User: The target is the protein Abitram from Polyphaga: MIQPDIIDSIDLNSVNAFLPVSDRYYKHKYCIKFSTKEQNLDQRVSFHTNRICMISLAENHPVMKNNKKVAKINCTIDEKINRLLNSTSGKGKRGAQKLMENSILCYIECEDGDVYPVYSCVQGKLLEINENLISNPNLLVTNPVDKGYIALVLPMLNVYESMKNSMLDADEYSKL

The starting design is an 80-residue minibinder: MEKAYELLLQVLQRIEEALKGKMSKKDFIELMILHIRFVTGSISEEDAEKVRRILRKYGDEYAEQFDRAYERYKRAAKNQ

Structure prediction before any mutation:
Amino acid sequence: MIQPDIIDSIDLNSVNAFLPVSDRYYKHKYCIKFSTKEQNLDQRVSFHTNRICMISLAENHPVMKNNKKVAKINCTIDEKINRLLNSTSGKGKRGAQKLMENSILCYIECEDGDVYPVYSCVQGKLLEINENLISNPNLLVTNPVDKGYIALVLPMLNVYESMKNSMLDADEYSKL
Amino acid sequence: MEKAYELLLQVLQRIEEALKGKMSKKDFIELMILHIRFVTGSISEEDAEKVRRILRKYGDEYAEQFDRAYERYKRAAKNQ
């Protein structure tokens, strides 16, 4: 049986209008394990209700905290790995690039000369690097949880819950 | 505009739920990525066309319901 009209079945009054849209569709978690006393590299991992993870910079990351101007996002990790080729590699690239939690997704190159690695934080497969950051890198600072996210990663199912639970929630992160 | 945007997101979510287990893995993953783009506010006509094309494979009614929500969203955004 074909489903009835979906639009007419939606009750917008039941939507929690006090939450931002992003908070209704994401559980925001924070990965701090790559930060040191010398360099904060805190990242946000946003777990979508469909399981896909969105990677962005967290509030205490120097780029965010100091509102740095970003010159470029460098997705060439080494001579063999270019994260932008993930979606354009054809034959032999069955499925996306595999990521470990400590896999580097890109380097953020700031106008002041500082360079920051961005880690996957998520064991899984790279779905995309946000190509809007290639032409408009400052979006990662101005719109970190919407237009300026860094990457989408599909987490491995067998580690999904343990990985999610190992990260700080927003309340825990804000106390740092 | 807030209501039209929320309607669009909920329509997509309901379609994903209705088609879970009925879509190819590739199509389902692509639809999930497009939903994320819509949640992030990066809603383009190109992405809407991709949603439409995917949904038609599984039933014209899904594409039509998406289009009704998307057109309402576009009208609301145009009135800004």
């Amino acid at each position: 049986m074909i489903q009835p009209d979906i639009i007419d079945s939606i009750d917008l009054n039941s939507v929690n209008a006090f939450l931002p849209v992003s908070d209704r569709y994401y559980k925001h978690k924070y990965c701090i394990k790559f930060s040191t006393k010398e360099q904060n590299l805190d990242q946000r991992v946003s777990f979508h209700t469909n399981r896909i993870c969105m990677i962005s910079l967290a509030e205490n990351h120097p780029v965010m905290k100091n509102n740095k101007k970003v010159a470029k996002i460098n997705c060439t990790i080494d001579e063999k790995i270019n994260r932008l080729l993930n979606s354009t590699s054809g034959k032999g690239k069955r499925g996306a690039q595999k990521l470990m939690e400590n896999s580097i997704l890109c380097y953020i190159e700031c106008e002041d000369g500082d360079v920051y690695p961005v880690y996957s934080c998520v064991q899984g497969k790279l779905l995309e690097i946000n190509e809007n950051l290639i032409s408009n890198p400052n979006l990662l600072v101005t719109n970190p949880v919407d237009k300026g996210y860094i990457a989408l990663v599909l987490p491995m199912l067998n580690v999904y819950e343990s990985m999610k639970n190992s990260m700080l929630d927003a309340d825990e992160y804000s106390k740092l | 505009m807030e209501k039209a945007y929320e309607l669009l997101l909920q329509v997509l979510q309901r379609i994903e739920e209705a088609l879970k287990g009925k879509m190819s893995k590739k199509d389902f993953i692509e639809l999930m990525i497009l939903h994320i783009r819509f949640v992030t506010g990066s809603i383009s006509e190109e992405d809407a066309e991709k949603v439409r094309r995917i949904l038609r494979k599984y039933g014209d009614e899904y594409a039509e319901q998406f289009d009704r929500a998307y057109e309402r969203y576009k009208r609301a955004a145009k009135n800004q």

Where does it sit on the target?

Expert: Binder helix 1 lies against the target's hydrophobic I6, I7, I10 and L12 and reaches its R24 and Y25. Helix 2 covers a patch around target Y26, H48, I52 and L152, while helix 4 meets target D5, I6 and I7. Every structure and effect on binding here is computed by a model, not measured.

User: With the starting design as the baseline, what does the mutation Q65→V do?

Expert: Predicted affinity stays about level. In helix 4, glutamine touches target D5 and I6 and hydrogen-bonds to the I6 backbone. Valine gives up that bond but rests against target I2 and I6, which may compensate. It is not kept.

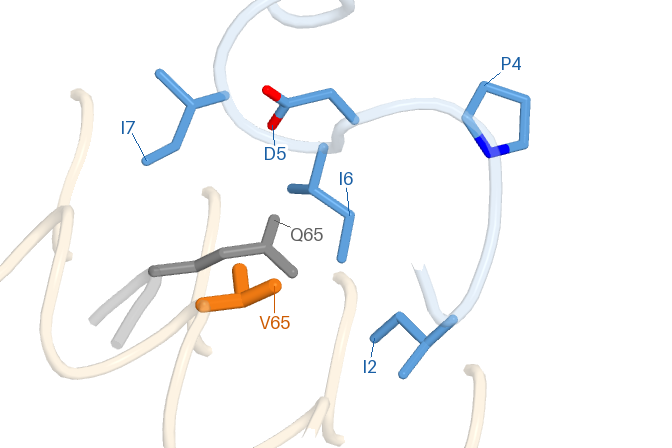
Binder Q65→V near target I2, D5 and I6, with the old side chain gray, the new one orange and target residues blue. The close-ups each come from a single predicted structure, whose polar contacts are dashed; only those that persist from model to model count as bonds in the text.

User: What about L7→F together with T40→R?

Expert: The pair is predicted to weaken binding and is dropped. In the baseline, binder L7 nestles among target I7, I10 and L12, and binder T40 meets target D146 and Y149. Both replacements are bulkier, but the model cannot place this variant reliably, so the cause is unclear.

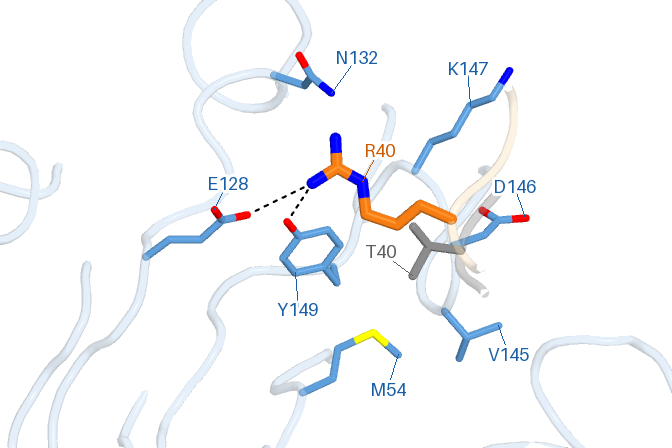
Binder T40→R near target E128, D146 and Y149.

User: How does Q65→N fare?

Expert: Binding is about as likely as before, by the model, so the baseline stands. The shorter amide still touches target D5 and I6, and hydrogen-bonds to the backbone of target I7 as well as I6. Asparagine appears to fill glutamine's role.

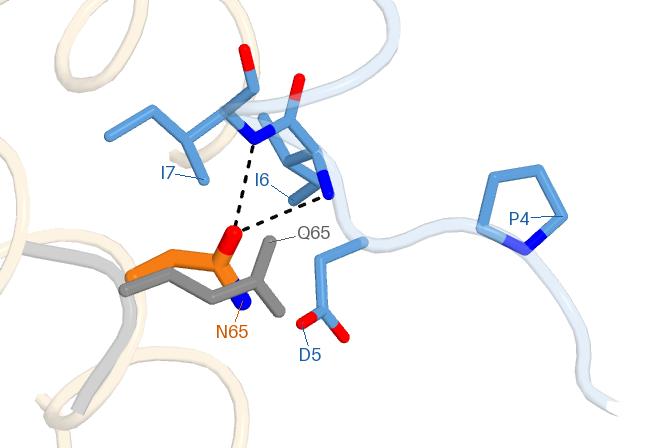
Binder Q65→N beside target D5, I6 and I7.

User: And E61→D, also in helix 4?

Expert: Predicted affinity hardly moves. Neither acid makes a lasting contact with the target, which probably explains why shortening the side chain matters little. Glutamate stays.

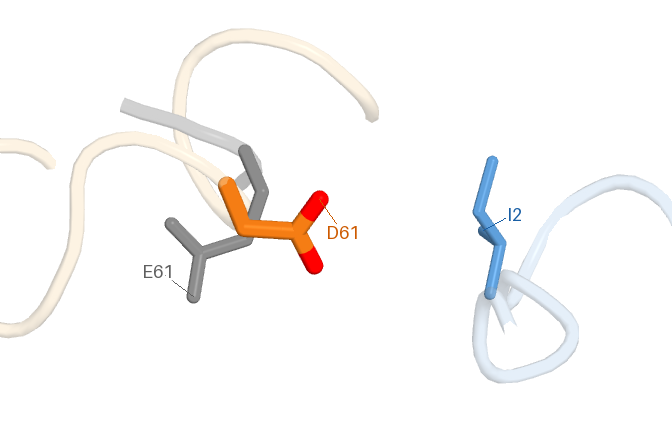
Binder E61→D with target I2.

User: What happens when T40→R is paired with R68→H?

Expert: Predicted affinity falls, and neither is kept. Binder R68 normally forms a salt bridge with target D5 and touches target I7, but this variant's placement is too uncertain to read new contacts. T40→R is a suspect because both double mutations contain it, though neither trial isolates it.

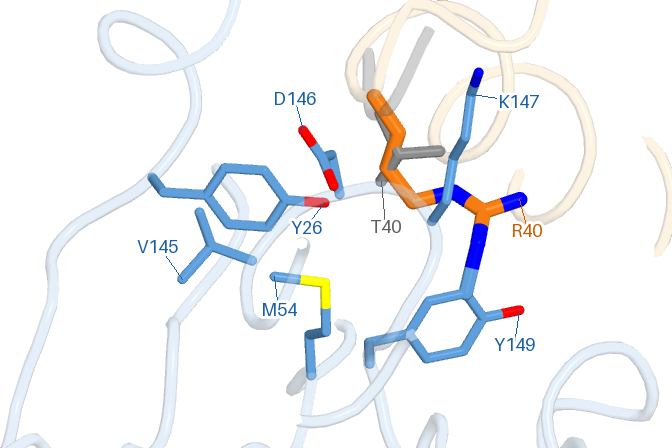
Binder T40→R near target Y26, D146 and Y149.

User: What does R68→I do alone?

Expert: It leaves predicted binding essentially unchanged and is not adopted. Isoleucine loses the salt bridge to target D5 while still leaning on target I7. That charge pair therefore seems dispensable, at least when a hydrophobic contact remains.

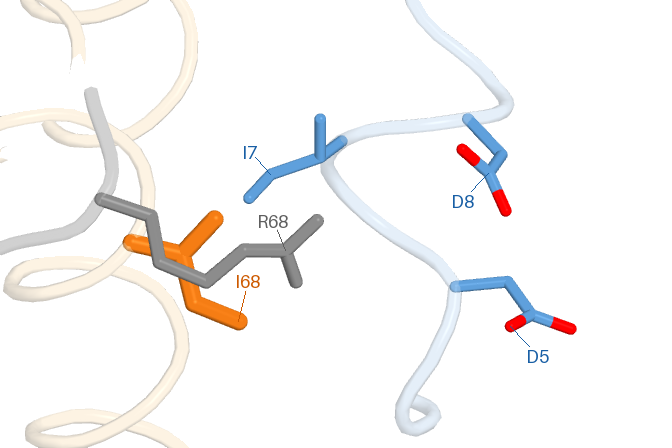
Binder R68→I near target D5, I7 and D8.

User: How about M32→L with E61→M?

Expert: There is no clear change in predicted affinity. In helix 2, leucine keeps methionine's contacts with target N50 and I52, though the hydrogen bond from the binder backbone to N50 disappears. Binder M61 now reaches target Q3. The effects may be small or may cancel, and the baseline stays.

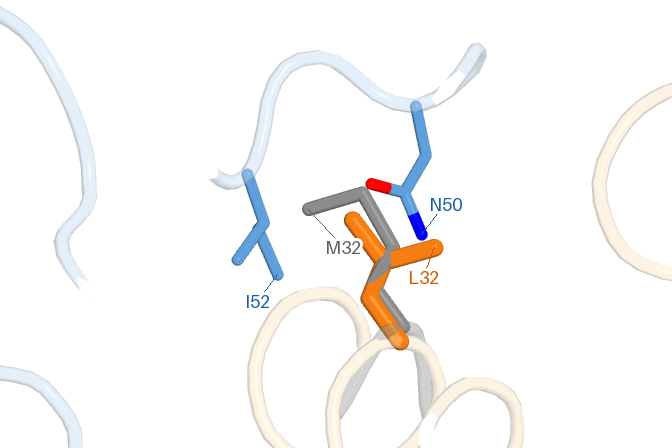
Binder M32→L beside target N50 and I52.

User: And V11→I in helix 1?

Expert: By the model, the design is about equally likely to bind. Both side chains sit against target I6, I7 and I10, so the extra carbon seems to fit without finding a new partner. Valine remains.

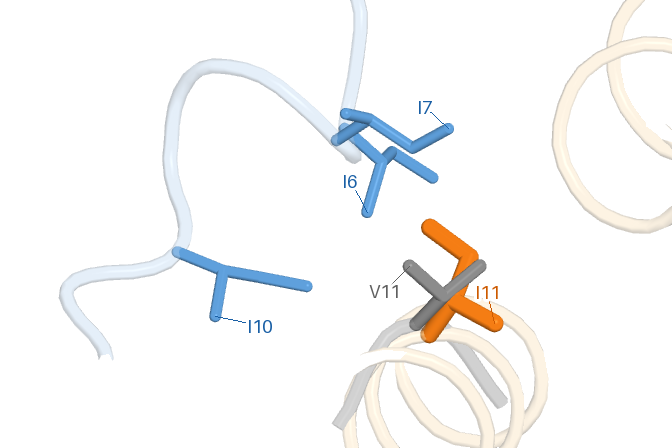
Binder V11→I beside target I6, I7 and I10.

User: What comes of T40→N?

Expert: Predicted affinity rises sharply. At the end of helix 2, threonine simply rests against target D146 and Y149. Asparagine hydrogen-bonds to target Y26 and the backbone of target D146, suggesting that its amide has the reach to satisfy these polar groups. Helix 1 also gains hydrogen bonds, from binder Q13 and E16 to target T49 and N50 respectively. This becomes the baseline.

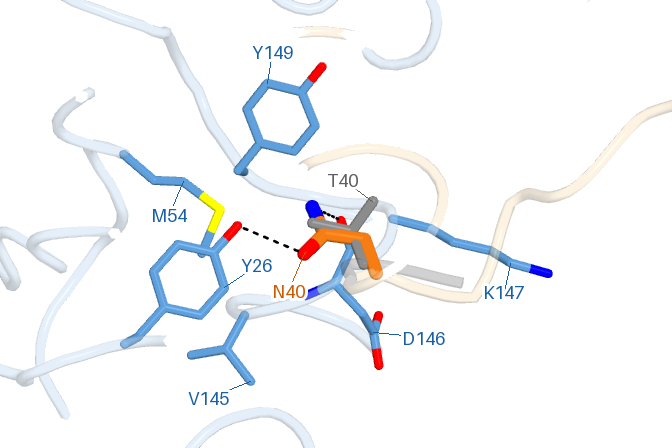
Binder T40→N among target Y26, D146, K147 and Y149.

User: On that baseline, what does R68→K do?

Expert: Predicted affinity holds steady. Lysine preserves the positive charge, the salt bridge to target D5 and the contact with target I7, so the two look interchangeable here. Arginine is retained.

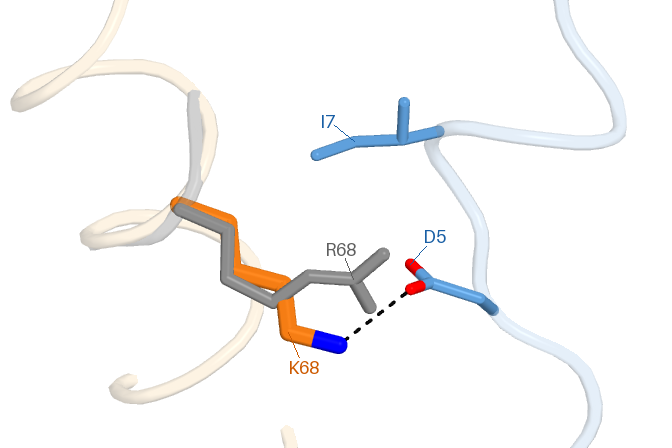
Binder R68→K beside target D5 and I7.

User: And E2→R along with R68→K?

Expert: Together they are predicted to weaken binding greatly, and both are discarded. Binder E2 has no stable target contact, whereas arginine hydrogen-bonds to the backbone of target L19 and brings its positive charge close to target R24. Binder K68 keeps the usual contacts, but hydrogen bonds to target T49 and N50 vanish elsewhere. Since R68→K alone is neutral, E2→R is the likely cause, plausibly through charge repulsion.

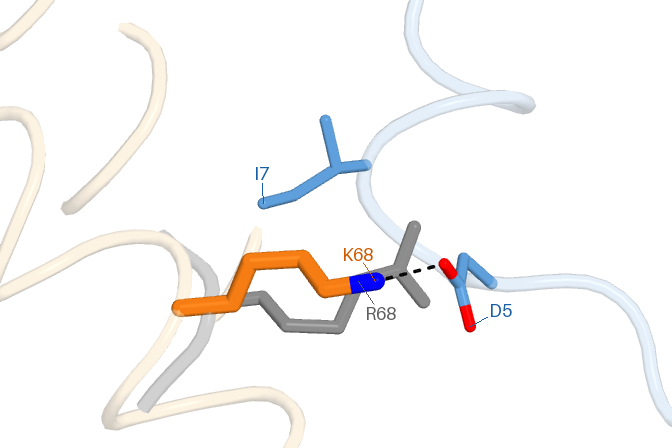
Binder R68→K with target D5 and I7.

User: What about M32→R with I36→V?

Expert: This design is more likely to bind, by the model. Arginine gives up methionine's contact with target I52, but keeps the existing hydrogen bond to target N50 and adds one to that residue's backbone. The smaller valine still touches target H48, I52 and L152. Binder K20 also no longer sits near the like-charged target R51, although binder E16 loses its bond to N50. Neither mutation can be credited separately, and both enter the baseline.

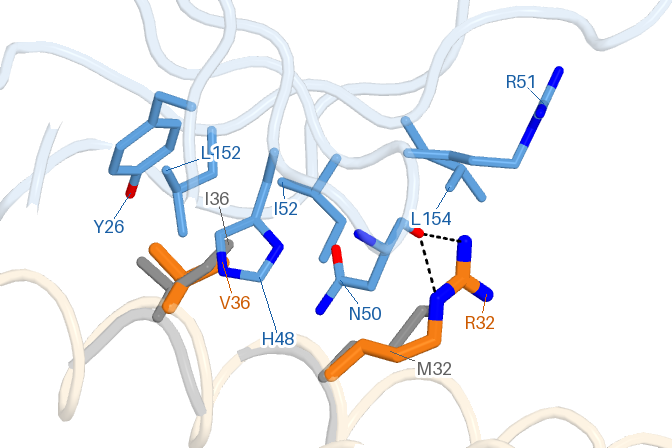
Binder M32→R and I36→V near target H48, N50, I52 and L152.

User: What does V36→T then do?

Expert: Predicted affinity decreases, so valine stays. Threonine is similar in shape but swaps a methyl for a hydroxyl. It still touches target H48 and L152 and hydrogen-bonds to target N50, yet loses target I52, while binder H35 lets go of H48. This largely hydrophobic patch probably prefers a nonpolar side chain.

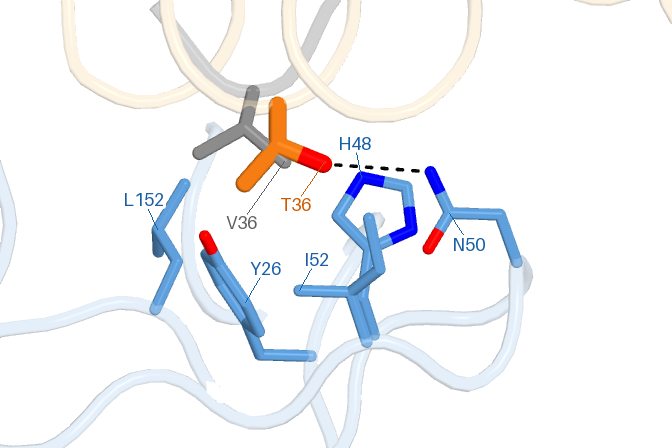
Binder V36→T among target H48, N50, I52 and L152.

User: How does R14→E turn out?

Expert: Predicted affinity falls steeply, and the mutation is dropped. In helix 1, arginine lies against target I6 and I10 and hydrogen-bonds to target S9. Glutamate keeps the packing but loses that bond. A negative charge may also suit this stretch poorly, given target D5 and D8, though the contacts show no direct repulsion.

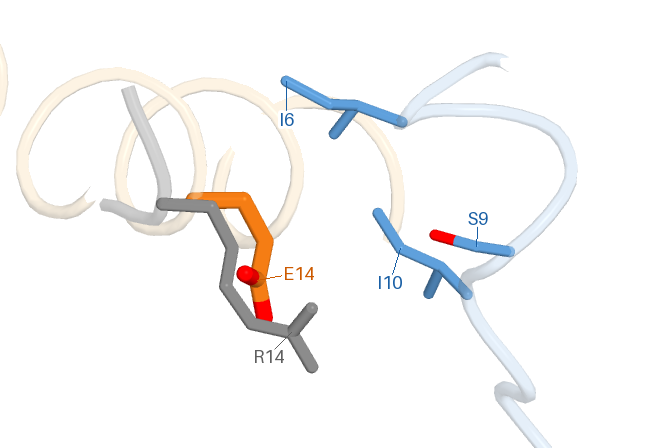
Binder R14→E beside target I6, S9 and I10.

User: And V39→F in helix 2?

Expert: The model makes this design far less likely to bind. Valine fits against target Y25 and Y26, and phenylalanine additionally reaches target V21 and S22. However, binder L9, V11 and Q13 lose contacts with target Y25, I10 and T49 respectively, suggesting that the large ring displaces helix 1. Valine is kept.

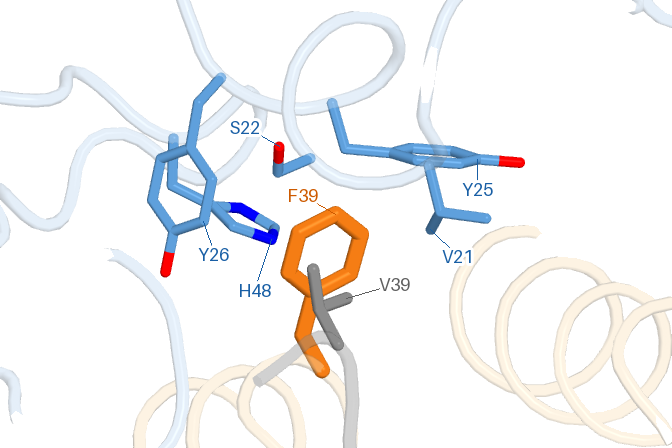
Binder V39→F near target V21, S22, Y25 and Y26.

User: What does S42→Y do?

Expert: It is predicted to strengthen binding. From the loop after helix 2, serine only grazes target K147. Tyrosine lies against target N132, K147 and Y149 and hydrogen-bonds to the K147 backbone, so its ring seems to cover previously unused surface. Nearby, binder N40 trades its bond to target D146 for a backbone-to-backbone bond with K147. The mutation joins the baseline.

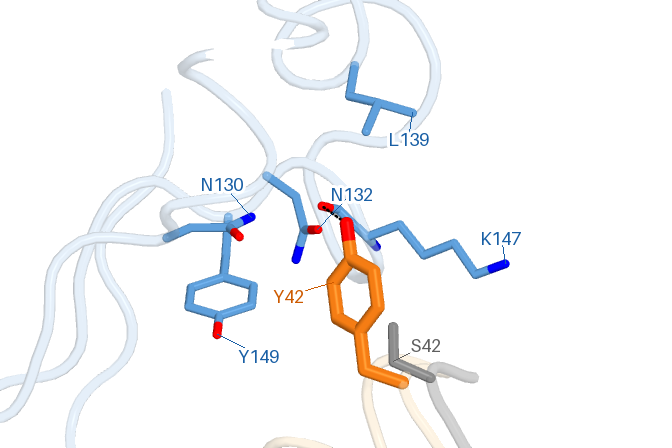
Binder S42→Y beside target N132, K147 and Y149.

User: Which design is best overall?

Expert: The one carrying M32→R, I36→V, T40→N and S42→Y, which has a confidently modelled interface and much higher predicted affinity than the start.

Its sequence is: MEKAYELLLQVLQRIEEALKGKMSKKDFIELRILHVRFVNGYISEEDAEKVRRILRKYGDEYAEQFDRAYERYKRAAKNQ

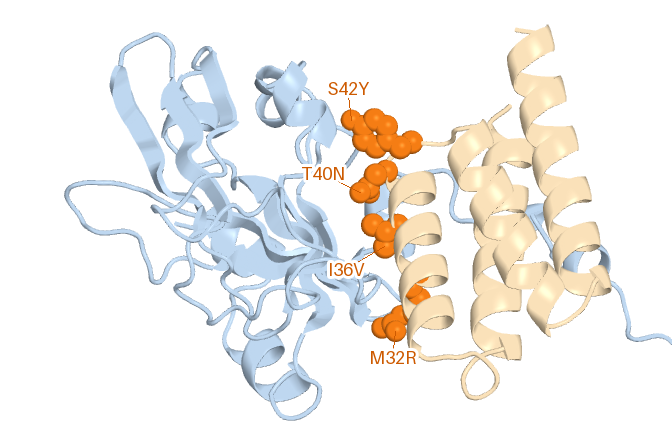
The final complex, with the target pale blue, the binder pale orange and side chains that differ from the start as orange spheres.

User: So what does this target want from a binder?

Expert: The predictions favor hydrophobic packing bordered by well-placed hydrogen bonds. On helix 1, binder L7 and V11 cover target I7 and I10, binder E6 pairs with target R24, and binder R14 bonds to target S9.

On helix 2, they favor compact nonpolar side chains at 36 and 39, and especially asparagine at 40, within reach of target Y26. Arginine at 32, beside target N50, is favored in combination with valine at 36, and tyrosine at 42 extends the interface over target K147 and Y149. Binder positions 61, 65 and 68 accept several substitutions without predicted gain.

The predictions argue against glutamate at binder position 14, a bulky ring at 39, a hydroxyl at 36 and, by inference, a positive charge at 2 near target R24. Arginine at 40 is also doubtful, though it appears only alongside other mutations.